Shaping a nanobody against a RelE/ParE family toxin

An arginine on a helix, one turn from a phenylalanine, marks the site studied here on a bacterial type II toxin-antitoxin system toxin of the RelE/ParE family. None of these binders has been made or assayed, so every structure and outcome is a computed prediction.

Target sequence: MKFGKSDAKRGWDELCRTATANARRAFEVLRAQPCPFPETTRQHRLKGSLRSTTFDGQSYPLWQYEVTSGGRIWYCVDEAKRIVWLLHAGPKHPKATE

Starting nanobody: QVQLVESGGGLVRPGGSLRLSCAASGSISSMDVVGWYRQAPGKQRELVARIYSFIGTEYADSVKGRFTISRDNAKNAVYLQMNSLKPEDTAVYYCNAEKGWWEPKTYWGQGTQVTVSS

Modelled complex:
Amino acid sequence: MKFGKSDAKRGWDELCRTATANARRAFEVLRAQPCPFPETTRQHRLKGSLRSTTFDGQSYPLWQYEVTSGGRIWYCVDEAKRIVWLLHAGPKHPKATE
Amino acid sequence: QVQLVESGGGLVRPGGSLRLSCAASGSISSMDVVGWYRQAPGKQRELVARIYSFIGTEYADSVKGRFTISRDNAKNAVYLQMNSLKPEDTAVYYCNAEKGWWEPKTYWGQGTQVTVSS
Repeated sequence: MKFGKSDAKRGWDELCRTATANARRAFEVLRAQPCPFPETTRQHRLKGSLRSTTFDGQSYPLWQYEVTSGGRIWYCVDEAKRIVWLLHAGPKHPKATE
Repeated sequence: QVQLVESGGGLVRPGGSLRLSCAASGSISSMDVVGWYRQAPGKQRELVARIYSFIGTEYADSVKGRFTISRDNAKNAVYLQMNSLKPEDTAVYYCNAEKGWWEPKTYWGQGTQVTVSS
């Protein structure tokens, strides 16, 4: 797991502090299966204008994992390099993406 | 490959202290999880403590406040400081490390005996 944005690292550290057990579960889930098939309500691709993201000059599918009822992480996956890039973490999604 | 070798086990009276060490043949700084487990005779192996990269530490409820896990990347070692030892802590203690994503690899030491008895 790597942080693609500085606010993602800050938000992840906050989730680790406030919801430690849920953050551990999220880490193990992403480490084992970051792109599950079938998708679940807790772990799925985002839709519409959020379906993909451009990161480091490449386009990736954008994924969400629900850490808590109010806390989410957004990530993309470089399957060739086996890297999960954390792009957002926090109690709710930024308003610009709603 | 990574090899893990535990040391520091032994016989101690109740209330005593021991420090377990785990030496790794490969870099422990590249491990996603490092930790200690224990197994008493006739029981299943149970978690004692783990250090998760990017998260923090986890302790079993039975050892909180008495045991402290630490990692020294420069010495390529993992430690377990065990204080206020009780007879219930008697077990073989195993060092554990996990590396990788998608198909994590798990490494175990051979174990070191800890016996807490009068």

Numbering runs sequentially along each chain, not by an antibody scheme. All replacements are in the binder, and each trial builds on and is compared with the running best.

At the start, the binder's CDR3 loop gathers around the target's Arg31: Glu98 forms a salt bridge, Gly100 and Trp102 make backbone hydrogen bonds, and Trp101 and Pro104 lie against it. CDR2 covers the target's Phe3, Trp12, Cys16, Arg24 and Phe27.

1. What does p.Phe54Met + p.Glu58Asp + p.Trp101Tyr do? It is predicted to diminish binding. The original Phe54 rests on the target's Met1 and Phe3, Glu58 pairs with its Arg24, and Trp101 spans its Met1, Phe27, Leu30, Arg31 and Val84. The variant has no reliable pose, so its contacts cannot explain the loss.

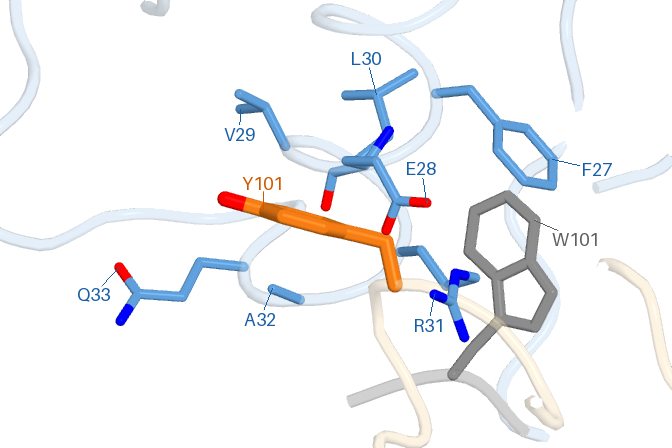
The variant laid onto the earlier pose shows p.Trp101Tyr with target Phe27, Leu30 and Arg31 (old side chain gray, new orange, target residues blue). Only one of the repeated predictions is pictured each time, with dashes for its possible hydrogen bonds; the text follows the consensus of the predictions, so the two can differ.

2. How does p.Asp32Glu + p.Trp101Tyr + p.Pro104Val compare? It underperforms in silico. All three original residues, in CDR1 and CDR3, touch the target's Arg31. Changing them together may unsettle that cluster, but the modelled complex is too uncertain to tell.

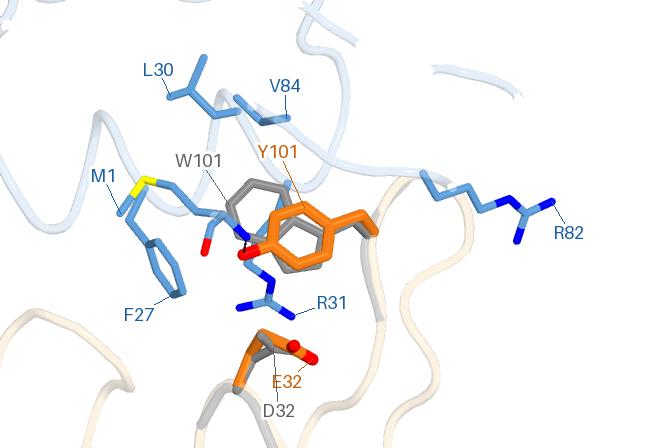
Here p.Trp101Tyr + p.Asp32Glu appears with target Met1, Phe27 and Arg31.

3. What about p.Phe54Met + p.Trp101Tyr + p.Glu103Pro? This variant is predicted to bind far better and becomes the running best. Flexible Met54 keeps the old contacts, including a backbone hydrogen bond to the target's Trp12, and also reaches its Phe27. Tyr101 covers less surface than tryptophan but hydrogen-bonds to the backbone of the target's Met1. Binder Trp102 gains hydrogen bonds to target Glu79 and Arg82, and binder Asp32 now meets target Phe27. Pro103 hardly touches the target, so any benefit may come from stiffening CDR3. The comparison with trial 1 points to position 103 or 58 without separating them.

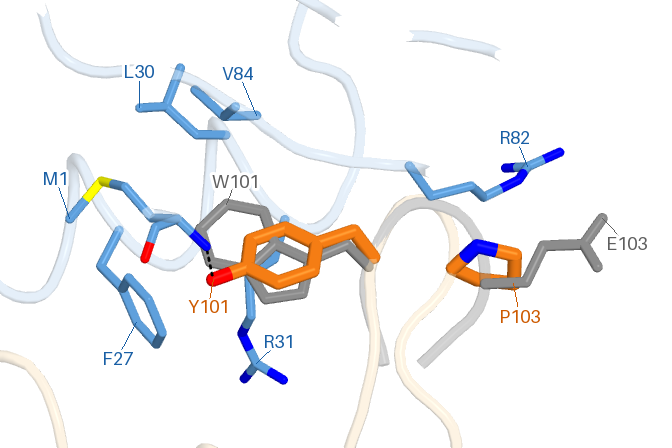
This view shows p.Trp101Tyr + p.Glu103Pro with target Met1, Arg31 and Arg82.

4. How does p.Asp32Tyr + p.Tyr101Gln + p.Trp102Val fare? It is predicted to diminish binding sharply, and no credible pose emerges. Trp102 lies across the target's Pro34, Val77, Glu79, Arg82 and Val84. Valine is probably too small for that surface and has no side-chain hydrogen-bond donor, though the other two replacements may also contribute.

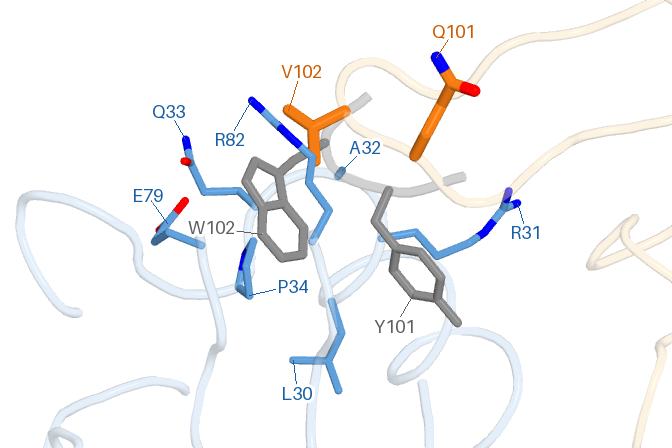
Laid onto the earlier pose, p.Trp102Val + p.Tyr101Gln appears with target Arg31, Pro34, Glu79 and Arg82.

5. What follows from p.Met54Phe + p.Tyr101Phe + p.Pro103Lys? The design underperforms badly in silico and cannot be placed with confidence. Phe101 lacks the hydroxyl that reaches the target's Met1 backbone, Lys103 removes the proline's constraint, and Phe54 restores the starting ring. Any of these could matter.

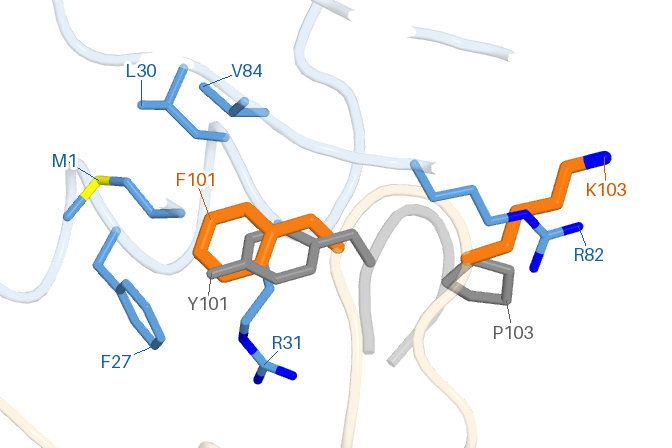
Target Met1, Arg31 and Arg82 accompany p.Tyr101Phe + p.Pro103Lys.

6. And p.Arg50Leu + p.Tyr52Phe + p.Tyr101Phe? This is predicted to bind much worse, with no dependable structure. In CDR2, Arg50 brushes the target's Glu28, while Tyr52 lies on its Arg24 and Phe27. Stripping a charge and two hydroxyls may suit this partly polar surface poorly.

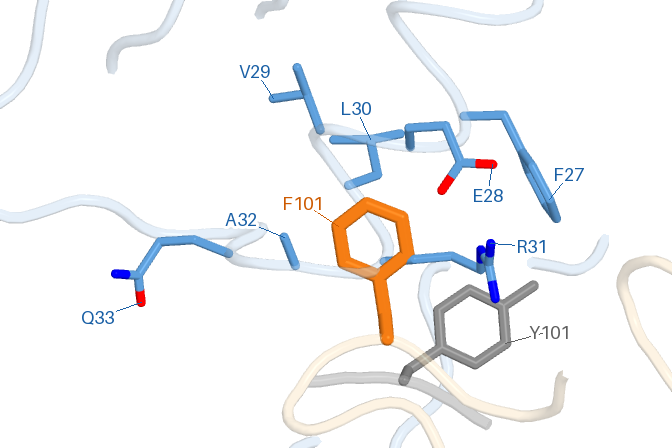
On the earlier pose, p.Tyr101Phe is drawn with target Phe27, Leu30 and Arg31.

7. What is the effect of p.Asp32Glu + p.Tyr52Lys + p.Pro103Arg? It is predicted to diminish binding greatly. Lysine replaces a ring lying against the target's Arg24, and arginine replaces a proline near its Arg31. Charge repulsion is a plausible cause, although there is no trustworthy pose to check.

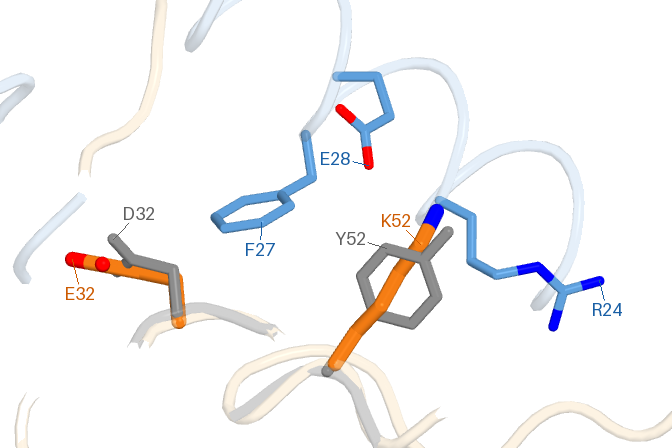
An overlay on the earlier pose shows p.Tyr52Lys + p.Asp32Glu with target Arg24, Phe27 and Glu28.

8. How does the binder respond to p.Asp32Asn + p.Val33Ile + p.Gly100Ser? It underperforms by a wide margin in silico, and its placement becomes uncertain. Asp32 rests on the target's Phe27, while Val33 and Gly100 only graze its Arg31, so lost contacts explain little. The acidic charge or glycine's backbone freedom may be important.

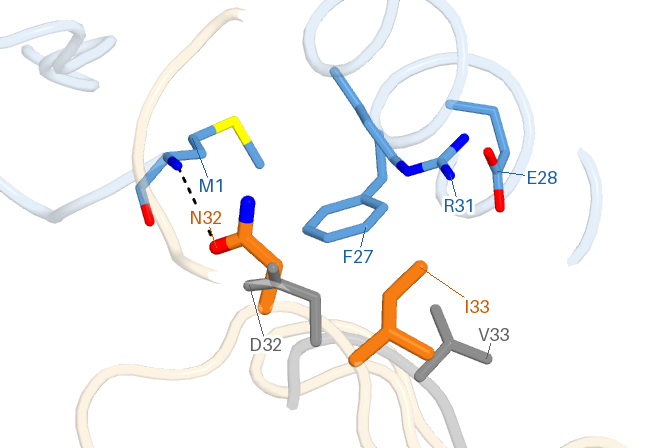
Shown here is p.Asp32Asn + p.Val33Ile with target Phe27, Glu28 and Arg31.

9. Where does p.Arg50Lys + p.Met54Phe + p.Tyr101Lys lead? The result is predicted to bind far worse and lacks a convincing pose. Position 50 keeps its charge, but position 101 trades a ring lying on the target's Met1 and Arg31 for a positive side chain that the arginine could repel.

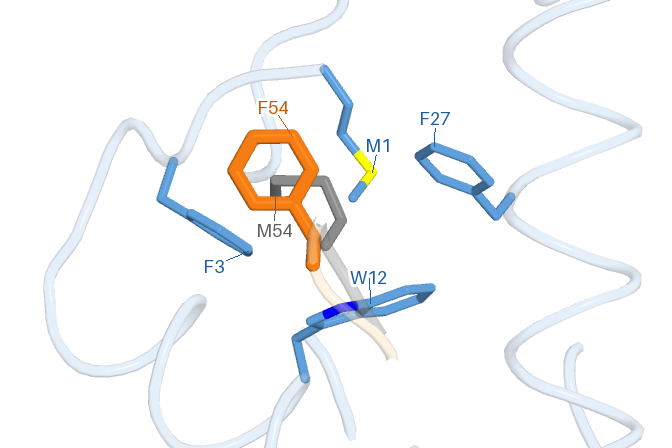
Target Met1, Phe3, Trp12 and Phe27 are drawn with p.Met54Phe.

10. What happens with p.Asp32Ile + p.Tyr52Met + p.Pro104Arg? It is predicted to diminish binding severely, leaving the complex unresolved. An acid and a ring disappear from beside the target's Phe27, and an arginine arrives where Pro104 touches its Arg31. Like charges may again be unfavorable.

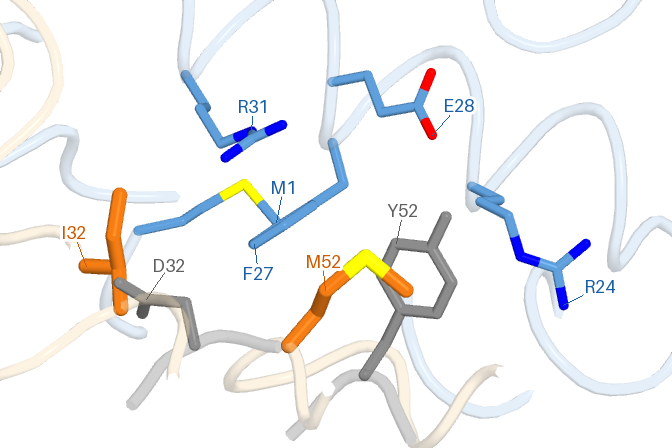
This close-up shows p.Tyr52Met + p.Asp32Ile with target Arg24, Phe27 and Arg31.

11. How does p.Arg50Tyr + p.Gly100Asp + p.Tyr101Trp perform? It underperforms heavily in silico, with no reliable binding geometry. Tryptophan fits position 101 in the starting design, so its bulk alone is an unlikely explanation. Aspartate could in principle pair with the target's Arg31, but the loop may not accommodate a side chain at 100.

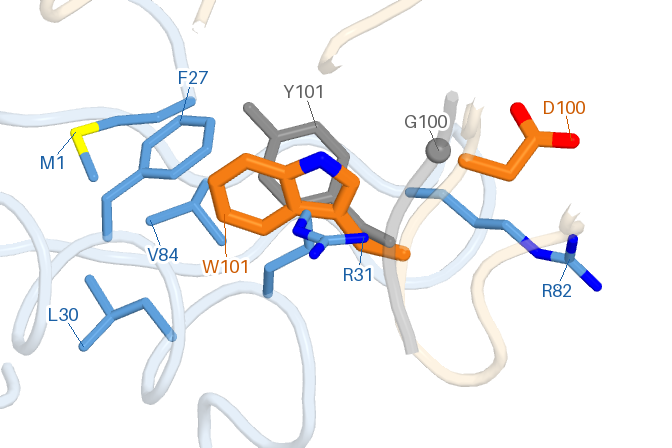
Target Met1, Phe27 and Arg31 appear with p.Tyr101Trp + p.Gly100Asp.

12. What comes of p.Met54Gly + p.Tyr101Trp + p.Pro104Gly? The variant is predicted to bind much worse and finds no settled position. The glycines remove side chains that cover the target's Met1, Phe3, Phe27 and Arg31, and they probably loosen both loops.

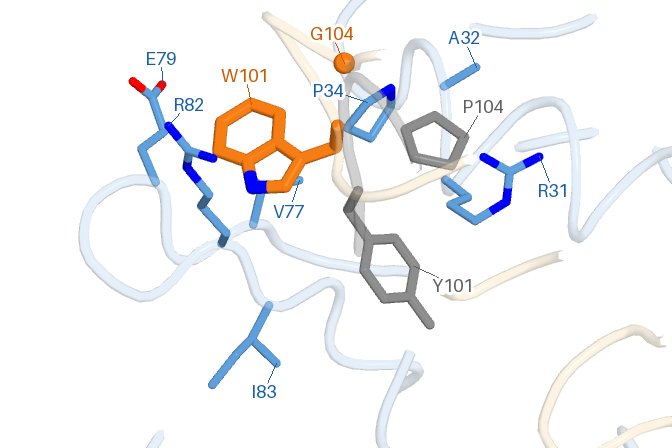
This view places p.Tyr101Trp + p.Pro104Gly with target Arg31, Ala32 and Pro34.

13. What about p.Val33Asp + p.Gly100Tyr + p.Tyr101Glu? It is predicted to diminish binding steeply, and the pose is unreliable. The set crowds position 100 and puts acids in place of a valine near the target's Phe27 and a ring on its Met1. Burying those charges could cost more than attraction to its Arg31 repays.

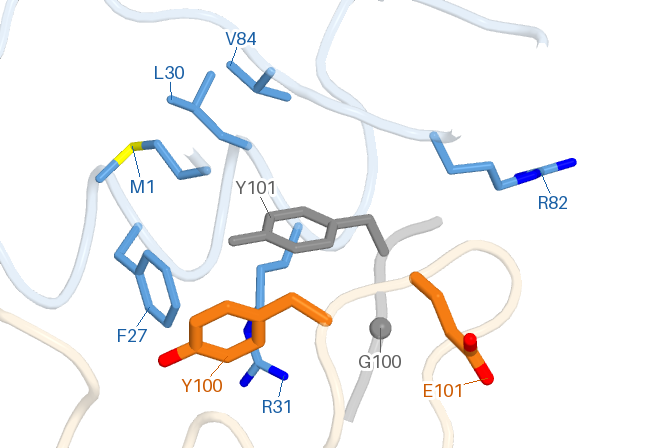
Superimposed on the earlier pose, p.Tyr101Glu + p.Gly100Tyr appears with target Met1, Phe27 and Arg31.

14. How does p.Asp32Phe + p.Ile55Tyr + p.Trp102Glu compare? It underperforms greatly in silico and yields no credible complex. Ile55 sits among the target's Trp12, Cys16, Arg24 and Phe27, where a hydroxyl may be hard to satisfy. Glu102 gives up the broad tryptophan surface and could be repelled by the target's Glu79.

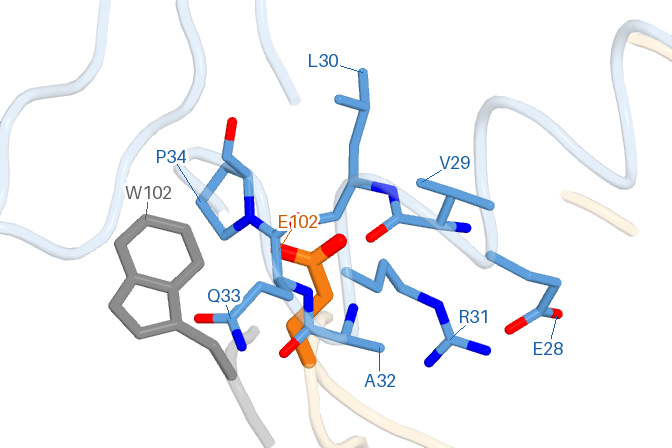
With the variant on the earlier pose, p.Trp102Glu is shown with target Arg31, Ala32 and Pro34.

15. What does p.Met54Trp + p.Glu98Asp + p.Gly100Asp do? It is predicted to bind far worse, without a dependable pose. Trp54 may crowd the target's Met1 and Phe3, and the shorter Asp98 may miss the salt bridge to its Arg31. Every trial replacing Gly100 fares poorly, though none changes it alone.

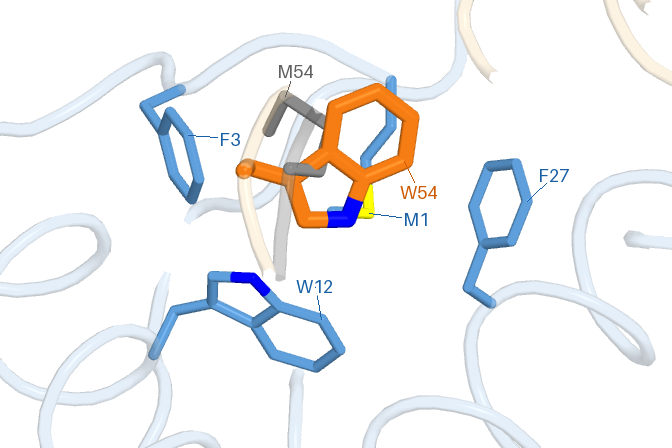
Here p.Met54Trp is drawn with target Met1, Phe3, Trp12 and Phe27.

16. How does p.Val33Ile + p.Ile55Phe + p.Glu58Asp turn out? It is predicted to diminish binding. Ile33 stays peripheral, while Phe55 keeps the isoleucine's contacts and adds the target's Ala23. However, Asp58 makes no salt bridge to the target's Arg24 here, and Met54 loses its hydrogen bond to the target's Trp12. The larger ring may displace CDR2.

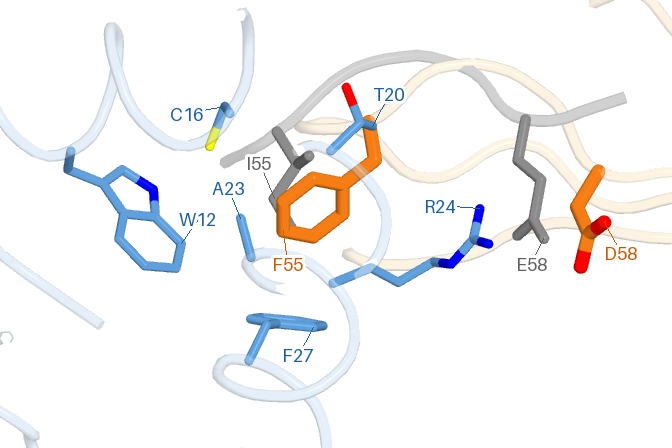
Target Trp12, Ala23, Arg24 and Phe27 accompany p.Ile55Phe + p.Glu58Asp.

17. And p.Val33Leu + p.Ile55Leu + p.Tyr101Phe? This underperforms in silico. Leu33 makes little contact. Phe101 reaches the target's Phe27, Leu30 and Val84 but loses the hydrogen bond to its Met1. Leu55 leaves the target's Trp12 for its Ala23 and, like binder Thr57, gains a backbone hydrogen bond to its Arg24. Met54 loses its hold on the target's Met1, Trp12 and Phe27, and the new contacts apparently do not compensate.

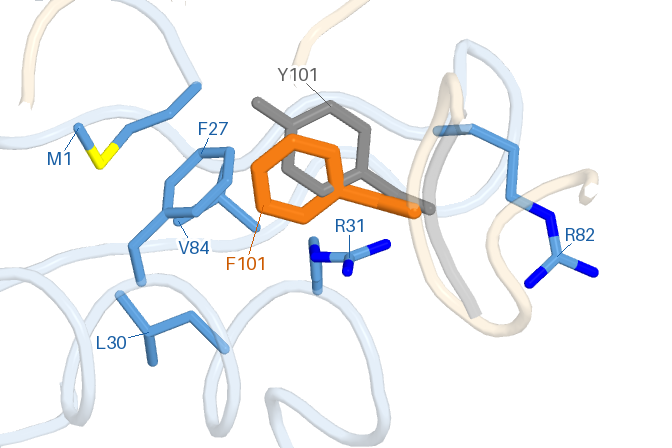
This close-up shows p.Tyr101Phe with target Met1, Phe27, Leu30 and Val84.

18. What results from p.Val33Ala + p.Tyr52Asn + p.Met54Ser? The design is predicted to bind much worse and has no clear pose. Smaller side chains, two of them polar, probably leave the target's Met1, Phe3 and Phe27 poorly covered.

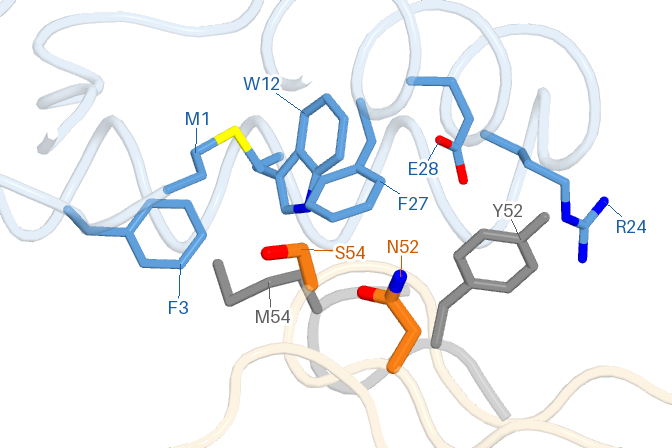
Target Met1, Phe3, Arg24 and Phe27 appear with p.Met54Ser + p.Tyr52Asn.

19. How does p.Asp32Glu + p.Glu58Asp + p.Pro104Val fare? It is predicted to boost binding and becomes the running best. The longer Glu32 touches the target's Arg31 as well as its Phe27, Asp58 keeps the salt bridge to its Arg24, and Val104 adds contact with its Ala32. Binder Gly100 regains its starting backbone hydrogen bond to target Arg31. All three replacements also occur in losing trials, so their value appears to depend on their neighbors.

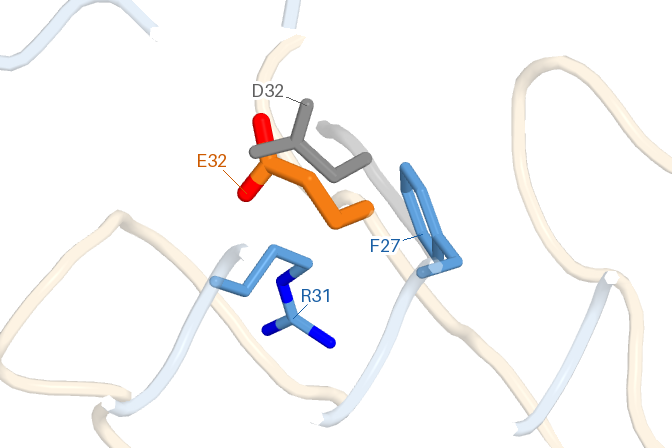
Shown here is p.Asp32Glu with target Phe27 and Arg31.

The overall best combines trials 3 and 19, carrying p.Asp32Glu + p.Phe54Met + p.Glu58Asp + p.Trp101Tyr + p.Glu103Pro + p.Pro104Val. It far outperforms the starting design in silico, although its modelled interface is only moderately certain.

Final nanobody: QVQLVESGGGLVRPGGSLRLSCAASGSISSMEVVGWYRQAPGKQRELVARIYSMIGTDYADSVKGRFTISRDNAKNAVYLQMNSLKPEDTAVYYCNAEKGYWPVKTYWGQGTQVTVSS

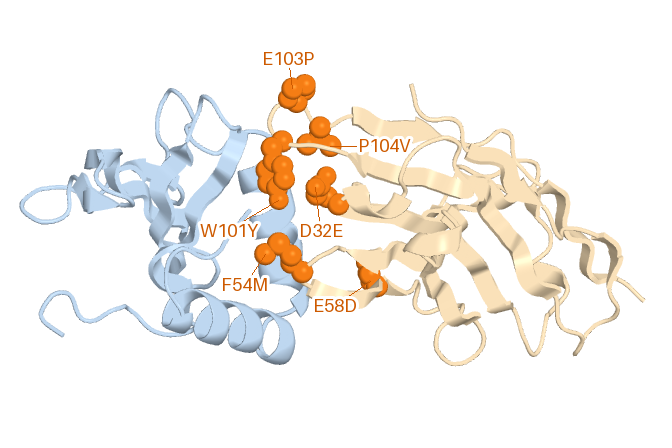
The whole final complex has the target in pale blue, the binder in pale orange and the side chains that differ from the start as orange spheres.

Since no replacement is tried alone, the predictions favor a combination of features. Around the target's Arg31, they favor acidic Glu32 and Glu98, a glycine at 100 and a compact nonpolar residue at 104. Tyr101 supplies a ring and a hydroxyl for the target's Met1, Trp102 covers the patch around its Val77, Glu79 and Val84, and Pro103 may steady the loop.

In CDR2, the predictions favor flexible Met54 and branched Ile55 against the target's Phe3, Trp12 and Phe27. They also favor an acid at 58 for its Arg24, with Arg50 and Tyr52 forming a salt bridge and a hydrogen bond to its Glu28. They argue against adding positive charge near the target's arginines, putting small or charged residues in place of the main nonpolar contacts, giving position 100 a side chain, or enlarging positions 54 and 55.